Fitting a minibinder to the surface of RimM

A surface that mixes acidic loops with exposed hydrophobic side chains poses a chemical problem: a binder must cover the nonpolar patches without stripping water from charges that it cannot pair. Such a site lies on RimM from Congregibacter, a ribosome maturation factor. Nothing here was tested at the bench, and all structures and changes in binding were computed predictions.

Target sequence: MLLAGKITGAYGIKGWVKVQVFTDPPDNFFAFRHHQVLRRGQLETIELVDGRSQGKGWVARVVGVDNRTDAELLRGTEIWVPQSELPVLASDEYYWHQLQGLQVWCEHGEQRLLLGEVDHLLETGANDVLVLRSSEGSIDERERLIPYLPDSVVLAVDTEAGTMTVNWHPED

Starting binder sequence: QHFRKVRRKKYSPEEIVRMFEKFKRQLERERDNLLPSERERLREYVRRYKRIPREEIRENHLFFEKFFLLYYQVQRRLRRRRRR

The predicted pose of the binder on its target:
């Protein structure tokens, strides 16, 4: 399950809500078939219809909610979607979330060294940049920024093993 | 965002040169705010850039990406200093 949006309050008096969407592009939020909310420790389906942009945000009608009082009770509710509904990518393409948490290795001399794990990615206007934090077994405590350049820098990604291999000098 | 695909854009040699010149000028304007090590790295990148023939820009892609990373790291540091 991926966090896809958040209800930020009621919109009008007929059970509509304001929704902050975290998808890119934002319209993808409403293309998911199964939206779920966490209520009292349980995932529950929420059905959103008639979603549309409003100002800088989004609004939608919640099936089964028909007044402002009940809509306002949904303020702060986080909306989750299944990872399985994401478009399938080519074998050498990845979503950011697939790279987060991977252990990043380089080869230096005859040794394979752990540089750390992917903490997050950054958009730079060029290629995305992997931001590494230290992890158990890593060679040091340094933060590292490594550009995501397939073939020249990123040599292999193995999401099943939880690893990435890079052509990157440990002292860079 | 979790839903973003990892970006793999390849730039033309002309785009690479334009980006280099733009970022170089911006770093030069910020000279008084650069660490001594950052000033030295900037000078070295500029020196090496002058030796790269225009037909070899693509072959030196990693050199340019490392410079762009320097630019990003400097901007990230300067933004953190301006936080309140």
């Amino acid at each position: 399950m991926l966090l896809a949006g958040k209800i930020t309050g009621a919109y009008g008096i007929k059970g509509w809500v304001k929704v902050q969407v975290f998808t890119d592009p934002p319209d993808n939020f409403f293309a998911f078939r199964h939206h779920q909310v966490l209520r009292r420790g349980q995932l529950e389906t929420i059905e959103l219809v008639d979603g549309r942009s409003q100002g800088k945000g989004w609004v939608a009608r919640v099936v089964g909610v028909d007044n402002r009082t009940d809509a306002e009770l949904l303020r702060g509710t986080e909306i989750w979607v299944p990872q399985s509904e994401l478009p399938v990518l080519a074998s050498d393409e990845y979503y950011w979330h697939q790279l987060q948490g991977l252990q990043v290795w380089c080869e230096h001399g005859e040794q394979r060294l752990l540089l750390g794990e992917v903490d997050h990615l950054l958009e730079t206007g060029a290629n995305d940049v992997l931001v590494l934090r230290s992890s158990e077994g890593s060679i040091d405590e340094r933060e590292r920024l490594i550009p995501y350049l397939p073939d020249s820098v990123v040599l292999a990604v193995d999401t099943e093993a939880g690893t990435m291999t890079v052509n990157w000098h440990p002292e860079d | 965002q979790h839903f973003r695909k990892v970006r793999r854009k390849k730039y033309s040699p002309e785009e690479i040169v334009r980006m280099f010149e733009k970022f170089k000028r911006q770093l030069e304007r910020e000279r008084d705010n650069l660490l001594p090590s950052e000033r030295e790295r900037l000078r070295e990148y500029v020196r090496r850039y002058k030796r790269i023939p225009r037909e070899e820009i693509r072959e030196n892609h990693l050199f340019f990406e490392k410079f762009f990373l320097l630019y990003y790291q400097v901007q990230r540091r300067l933004r953190r200093r301006r936080r309140r």

The 84-residue binder met the target mainly through its N-terminal loop and third helix. In the loop, Phe3 nestled among target residues including Leu2, Phe32 and Val81, while Arg4 and Val6 formed backbone hydrogen bonds with target Trp96 and Tyr94. Helix 3 lay across target Leu145 and Trp168. Each variant was made from the best design so far, called the parent sequence, and compared with it.

The first variant combined Arg4→Lys, Arg8→Gln, Tyr11→Ile and Lys66→Leu, and was expected to bind about as well as the parent sequence. In the loop, Lys4 kept the salt bridge to target Glu123 but not that to Asp24, Gln8 traded a salt bridge with target Asp92 for a hydrogen bond to its backbone, and Ile11 lost a hydrogen bond to target Gly125. In helix 3, Leu66 gave up the pairing with target Asp172. New packing by binder Glu65 and Phe68 may have compensated. The edits were not kept.

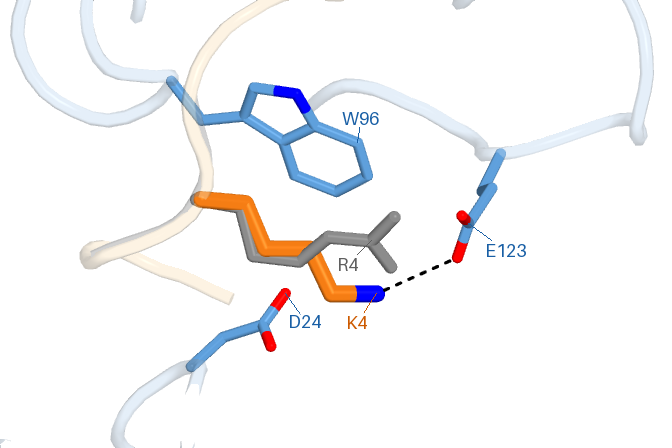
Arg4→Lys beside target Asp24, Trp96 and Glu123, with the old side chain gray, the new one orange and target residues blue. Here and below, any dashes link polar atoms that lie close in one sampled model; only those that persist from model to model count as bonds in the text.

With Val6→Ala, Arg8→Lys, Ile57→Val and Leu69→Val, the design was expected to be a far stronger binder. Ala6 kept its backbone bond to target Tyr94 and its contact with Tyr148, but shed packing against Tyr94, Trp96, Leu99 and Leu121. Lys8 stayed against target Pro150 without the Asp92 salt bridge. In helix 3, position 57 remained off the interface, and Val69 ceded target Val129 to binder Tyr72. Smaller side chains may have let the binder seat more comfortably, although no single edit could be credited. This variant became the parent sequence.

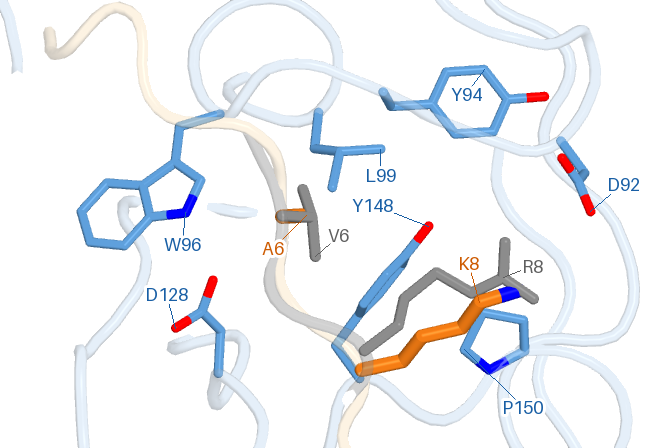
Val6→Ala and Arg8→Lys with target residues including Asp92, Tyr94, Tyr148 and Pro150.

Ala6→Leu alone gave what was expected to be a far weaker binder. Leucine reached target Tyr94, Trp96, Leu99 and Asp128, yet binder Arg7 lost its backbone pairing with Asp128, and binder Lys5 its salt bridge to target Glu93. The extra bulk probably displaced the loop, costing more than the added packing repaid. Ala6 stayed.

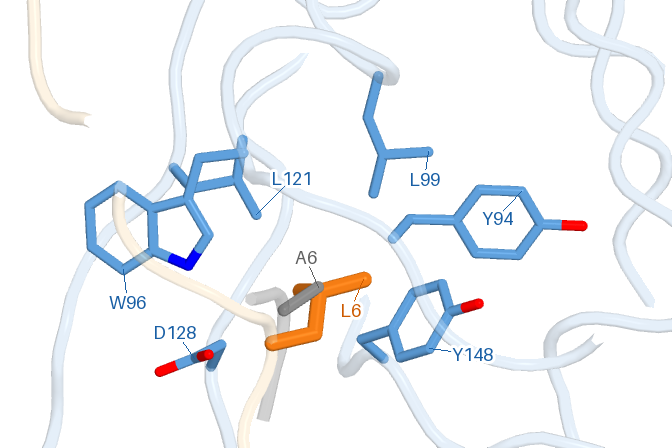
Ala6→Leu among target Tyr94, Trp96, Leu99, Leu121, Asp128 and Tyr148.

Farther along the loop, the Tyr11→Leu variant was expected to be a stronger binder. Both side chains rested on target Ala126, but leucine gave up tyrosine's hydrogen bond to target Asn127, while binder Lys8 gained contact with target Tyr148. The loop may have settled better around the smaller residue. Leu11 was carried forward into the parent sequence.

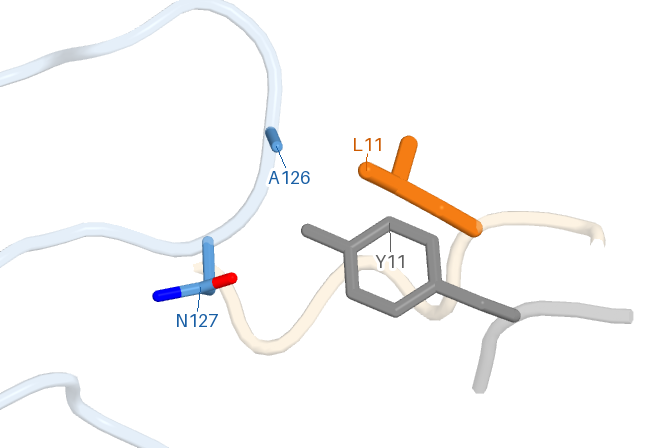
Tyr11→Leu beside target Ala126 and Asn127.

Together, Arg4→Ile, Lys5→Met, Leu11→Phe and Arg76→Tyr were expected to make a much weaker binder. Phe11 still touched target Ala126, but loop positions 4 and 5 and helix position 76 lost their salt bridges to target Glu123, Glu93 and Glu143, respectively. Removing so much positive charge opposite an acidic surface was a plausible cause, and the set was dropped.

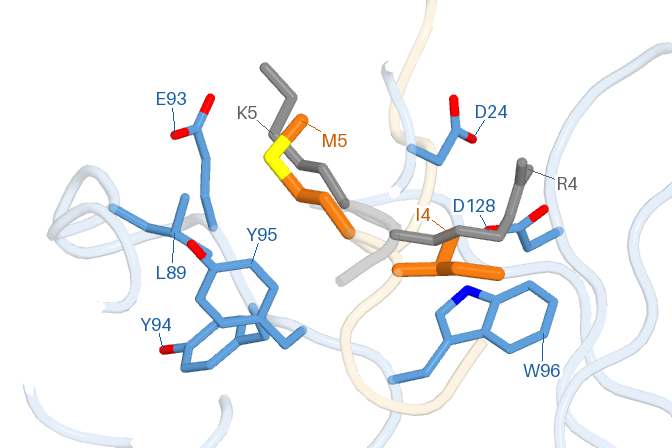
Lys5→Met and Arg4→Ile with target residues including Asp24, Leu89, Glu93 and Trp96.

A variant carrying Ala6→Ser, Lys9→Gly, Leu62→Phe and Arg80→Gln was expected to be a far weaker binder and was discarded. It could not be placed reliably on the target, so its contacts were unknown. In the parent sequence, Ala6 touched target Tyr148, Lys9 touched target Ala126, and Arg80 paired with target Glu143. Added polarity, a floppier loop or the lost charge could each have contributed.

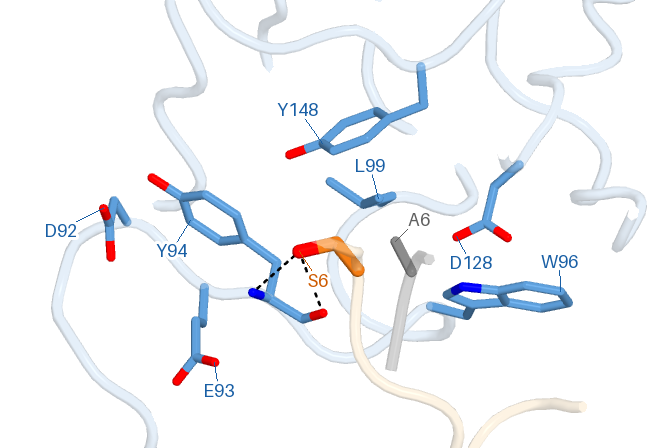
Ala6→Ser with target residues including Tyr94, Trp96, Asp128 and Tyr148.

The charge reversal Lys10→Glu left expected binding about the same. Neither residue at this loop position made lasting contact with the target, which probably explained the tolerance. Binder Lys8 lost the contacts with target Asp92 and Tyr148 that it had in the current parent sequence, at no evident cost. Lys10 was retained.

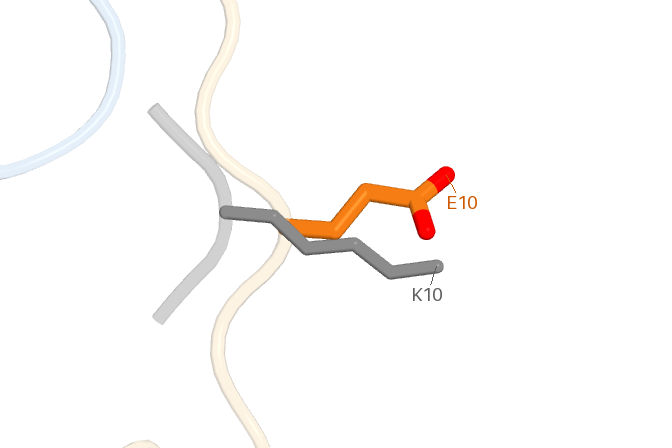
Lys10→Glu, with no target residue near enough to be drawn.

In helix 1, Met19→Leu was expected to give neither a stronger nor a weaker binder. Neither side chain steadily engaged the target. New hydrogen bonds from the binder's loop to target Gly125 and Asn127 brought no apparent benefit, and the edit was not adopted.

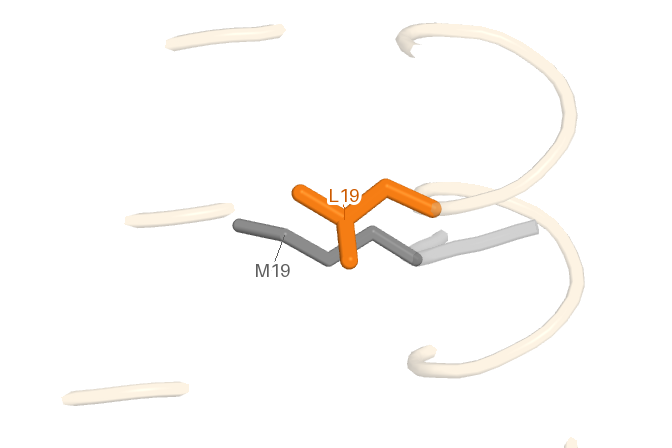
Met19→Leu, with no target residue within drawing distance.

The combination of Arg7→Glu, Glu65→Asp, Tyr72→Phe and Arg76→Val was expected to yield a far weaker binder. Glu7 preserved the backbone bonds to target Asp128 but lost the hydrogen bond to Ala126, and brought negative charge to an acidic stretch. In helix 3, Asp65 gained a hydrogen bond to target Asn127, Phe72 lost target Val129, and the short Val76 scarcely reached the surface where arginine had packed and paired with target Glu143. These effects could not be separated, and the parent sequence stood.

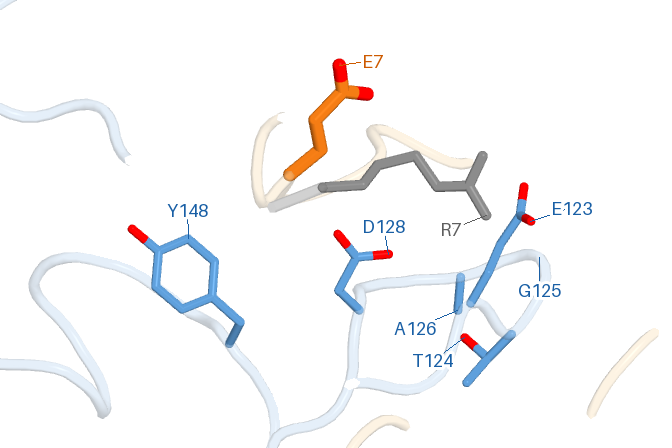
Arg7→Glu with target residues including Glu123, Ala126 and Asp128.

On its own, Arg76→Tyr was expected to produce a weaker binder. Arginine had done double duty, laying its hydrocarbon stem on target Leu122, Val131 and Leu145 while its charged tip paired with Glu143. Tyrosine packed against target His120, Leu122 and Val131 but could not replace the salt bridge, suggesting that packing alone was not enough here. Arg76 stayed.

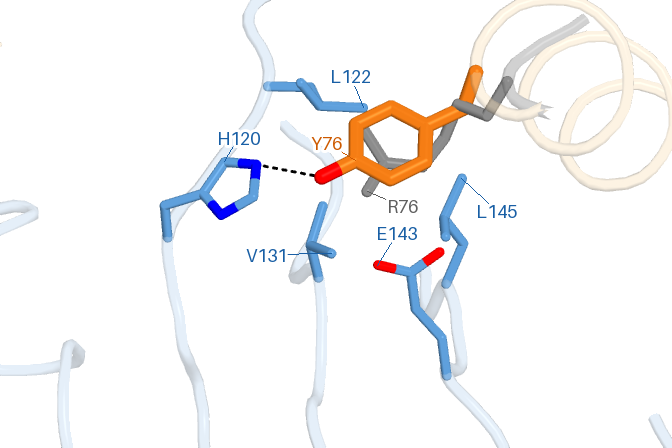
Arg76→Tyr among target His120, Leu122, Val131, Glu143 and Leu145.

After the edits Gln1→Lys, His2→Tyr, Glu65→Leu and Lys66→Glu, a much weaker binder was expected. At the loop's tip, Lys1 and Tyr2 settled against target Trp96 and His97, and in helix 3 Leu65 added contact with target Pro147. Glu66, however, lost lysine's packing on target Trp168 and faced target Asp172 with a like charge in place of a salt bridge. Repulsion was a likely contributor, since a neutral leucine at 66 had been tolerated in the first variant. None of the edits was kept.

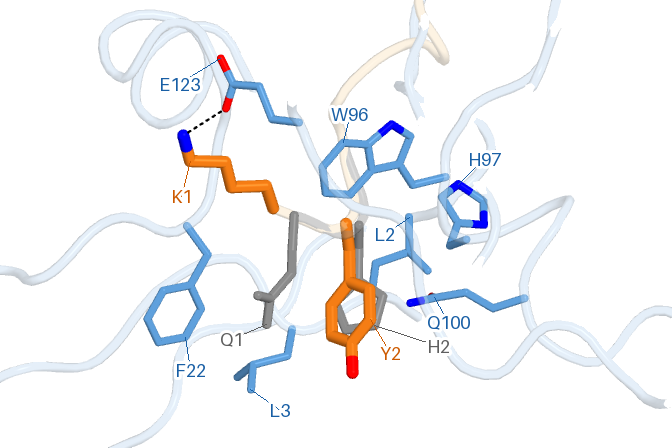
His2→Tyr and Gln1→Lys with target residues including Phe22, Trp96 and His97.

The variant with Ala6→Leu, Lys8→Arg, Gln26→Glu and Leu62→Phe was expected to be a far weaker binder and was set aside. Leu6 again pressed against target Tyr94, Trp96, Leu99 and Asp128, and Arg8 retained only target Pro150. Glu26 in helix 1 lay off the interface, while Phe62 in helix 3 reached target Val153 and Trp168. Leu6 was the leading suspect, given its effect alone.

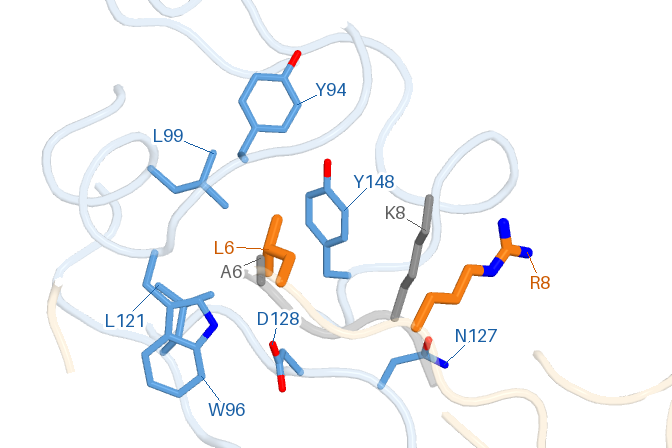
Ala6→Leu and Lys8→Arg with target residues including Tyr94, Trp96, Asp128 and Tyr148.

Lys5→Met made little difference to expected binding. Methionine lay against target Leu89 and Glu93 much as lysine's stem had, without the Glu93 salt bridge. That bridge appeared dispensable by itself, although new contacts from binder Arg7 may have offset its loss. The parent sequence kept Lys5.

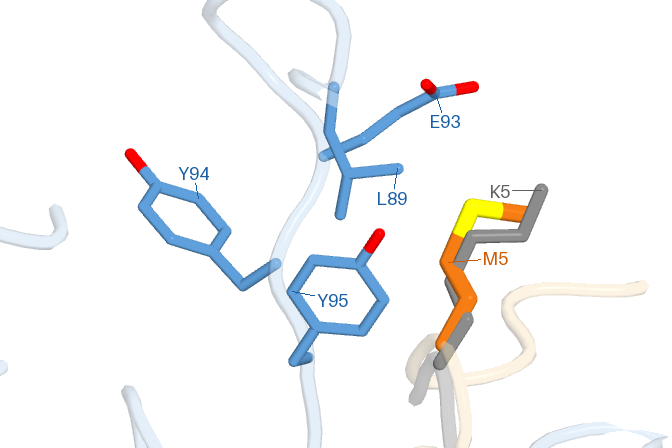
Lys5→Met beside target Leu89, Glu93, Tyr94 and Tyr95.

With Gln73→Lys in helix 3, the design was expected to bind about as before. Glutamine had only grazed target Leu145, whereas lysine packed against it and hydrogen-bonded to the backbone of target Asp172. It also approached the positive target Arg142, which may have cancelled those gains. The edit was not carried forward.

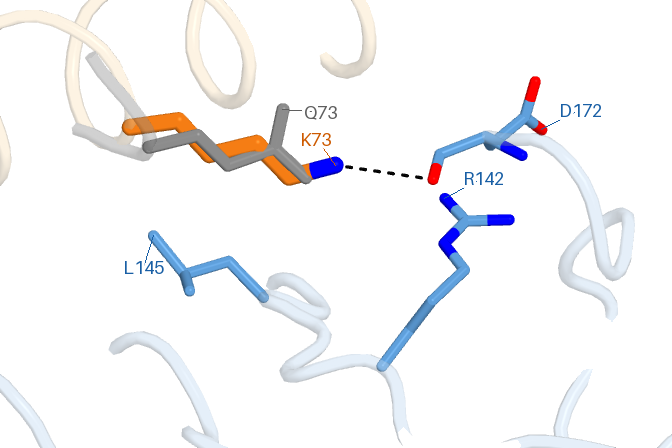
Gln73→Lys near target Arg142, Leu145 and Asp172.

Gln1→Ile, Lys8→Arg, Lys66→Glu and Tyr72→Ala together were expected to make a far weaker binder. No dependable bound structure emerged, leaving only the old contacts as a guide. Glu66 again reversed the charge that had paired with target Asp172, and Ala72 removed a ring that had covered target Thr124 and Val129. Either might have loosened helix 3 from the target. The variant was rejected.

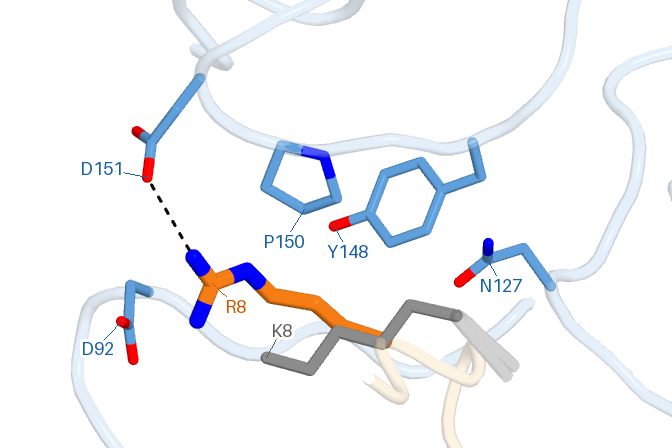
Lys8→Arg with target Asp92, Asn127, Tyr148, Pro150 and Asp151.

The Lys5→Arg variant was expected to be a binder of similar strength. Arginine kept contact with target Leu89 and exchanged Glu93 for Tyr95. As with methionine, a long side chain seemed to serve without the salt bridge. The parent sequence was unchanged.

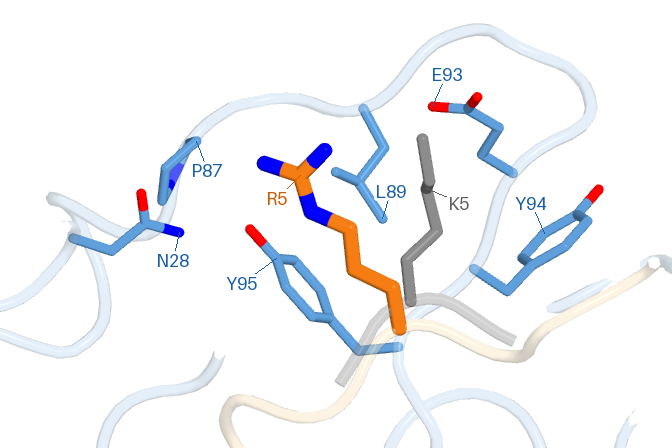
Lys5→Arg with target residues including Leu89, Glu93 and Tyr95.

For Lys8→Val, no appreciable change in binding was expected. Valine could not pair with target Asp92 but preserved the packing on Tyr148 and Pro150, suggesting that nonpolar contact sufficed at this loop position. Lys8 remained.

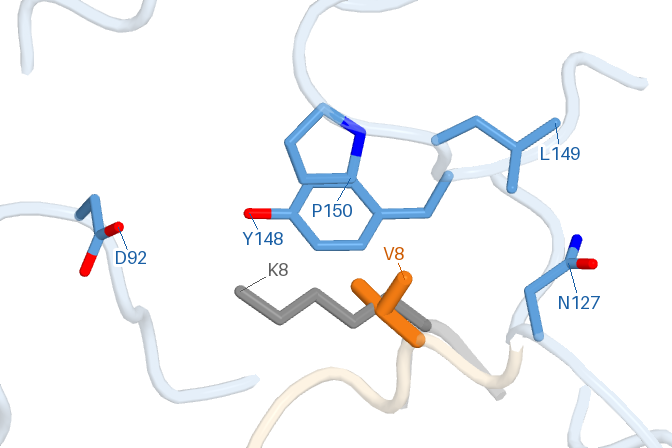
Lys8→Val beside target Asp92, Asn127, Tyr148, Leu149 and Pro150.

Leu62→Phe alone was expected to bind about as well as the parent sequence. Where leucine had brushed target Ser152, Val153 and Asn167, the ring packed against Val153 and Trp168, but neighboring binder His61 lost its hydrogen bond to Ser152. The edit was not kept, and its neutrality suggested that it had not by itself caused the earlier setbacks in which it appeared.

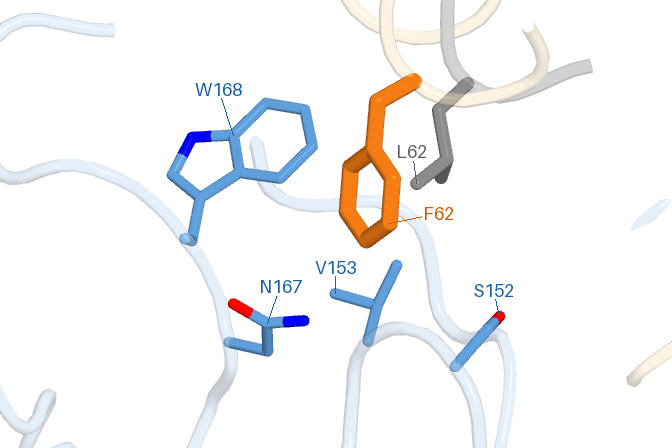
Leu62→Phe near target Ser152, Val153, Asn167 and Trp168.

The best design overall carried Val6→Ala, Arg8→Lys, Tyr11→Leu, Ile57→Val and Leu69→Val. It was expected to be a far stronger binder than the starting design, and its interface was predicted with confidence.

Final binder sequence: QHFRKARKKKLSPEEIVRMFEKFKRQLERERDNLLPSERERLREYVRRYKRIPREEVRENHLFFEKFFVLYYQVQRRLRRRRRR

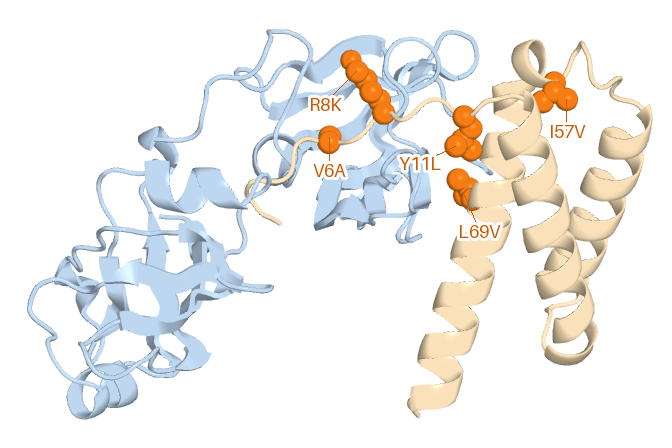
The final complex, with the target pale blue, the binder pale orange and side chains that differ from the start as orange spheres.

For this target, the predictions favored a binder loop held by backbone hydrogen bonds from positions 4, 6 and 7 to target Trp96, Tyr94 and Asp128. They favored a small alanine at 6 and leucine over tyrosine at 11. The aromatic Phe3 occupied a largely hydrophobic patch, though it was never varied. Binder positions 5 and 8 accepted either positive or nonpolar side chains that preserved packing on target Leu89 and on target Tyr148 and Pro150, respectively.

On helix 3, the favored design laid Val69 and Tyr72 over the target's nonpolar surface and set long, positive side chains against its acids: Lys66 by target Asp172, and Arg76 and Arg80 by target Glu143. Single edits argued against bulky leucine at 6 and against trading Arg76 for tyrosine. Combined edits cautioned, less directly, against acids at 7 or 66, removing the ring at 72, and giving up the positive charges at 4, 5 and 76 together. Overall, the predictions favored a well-seated backbone and complementary charge over simply adding contact.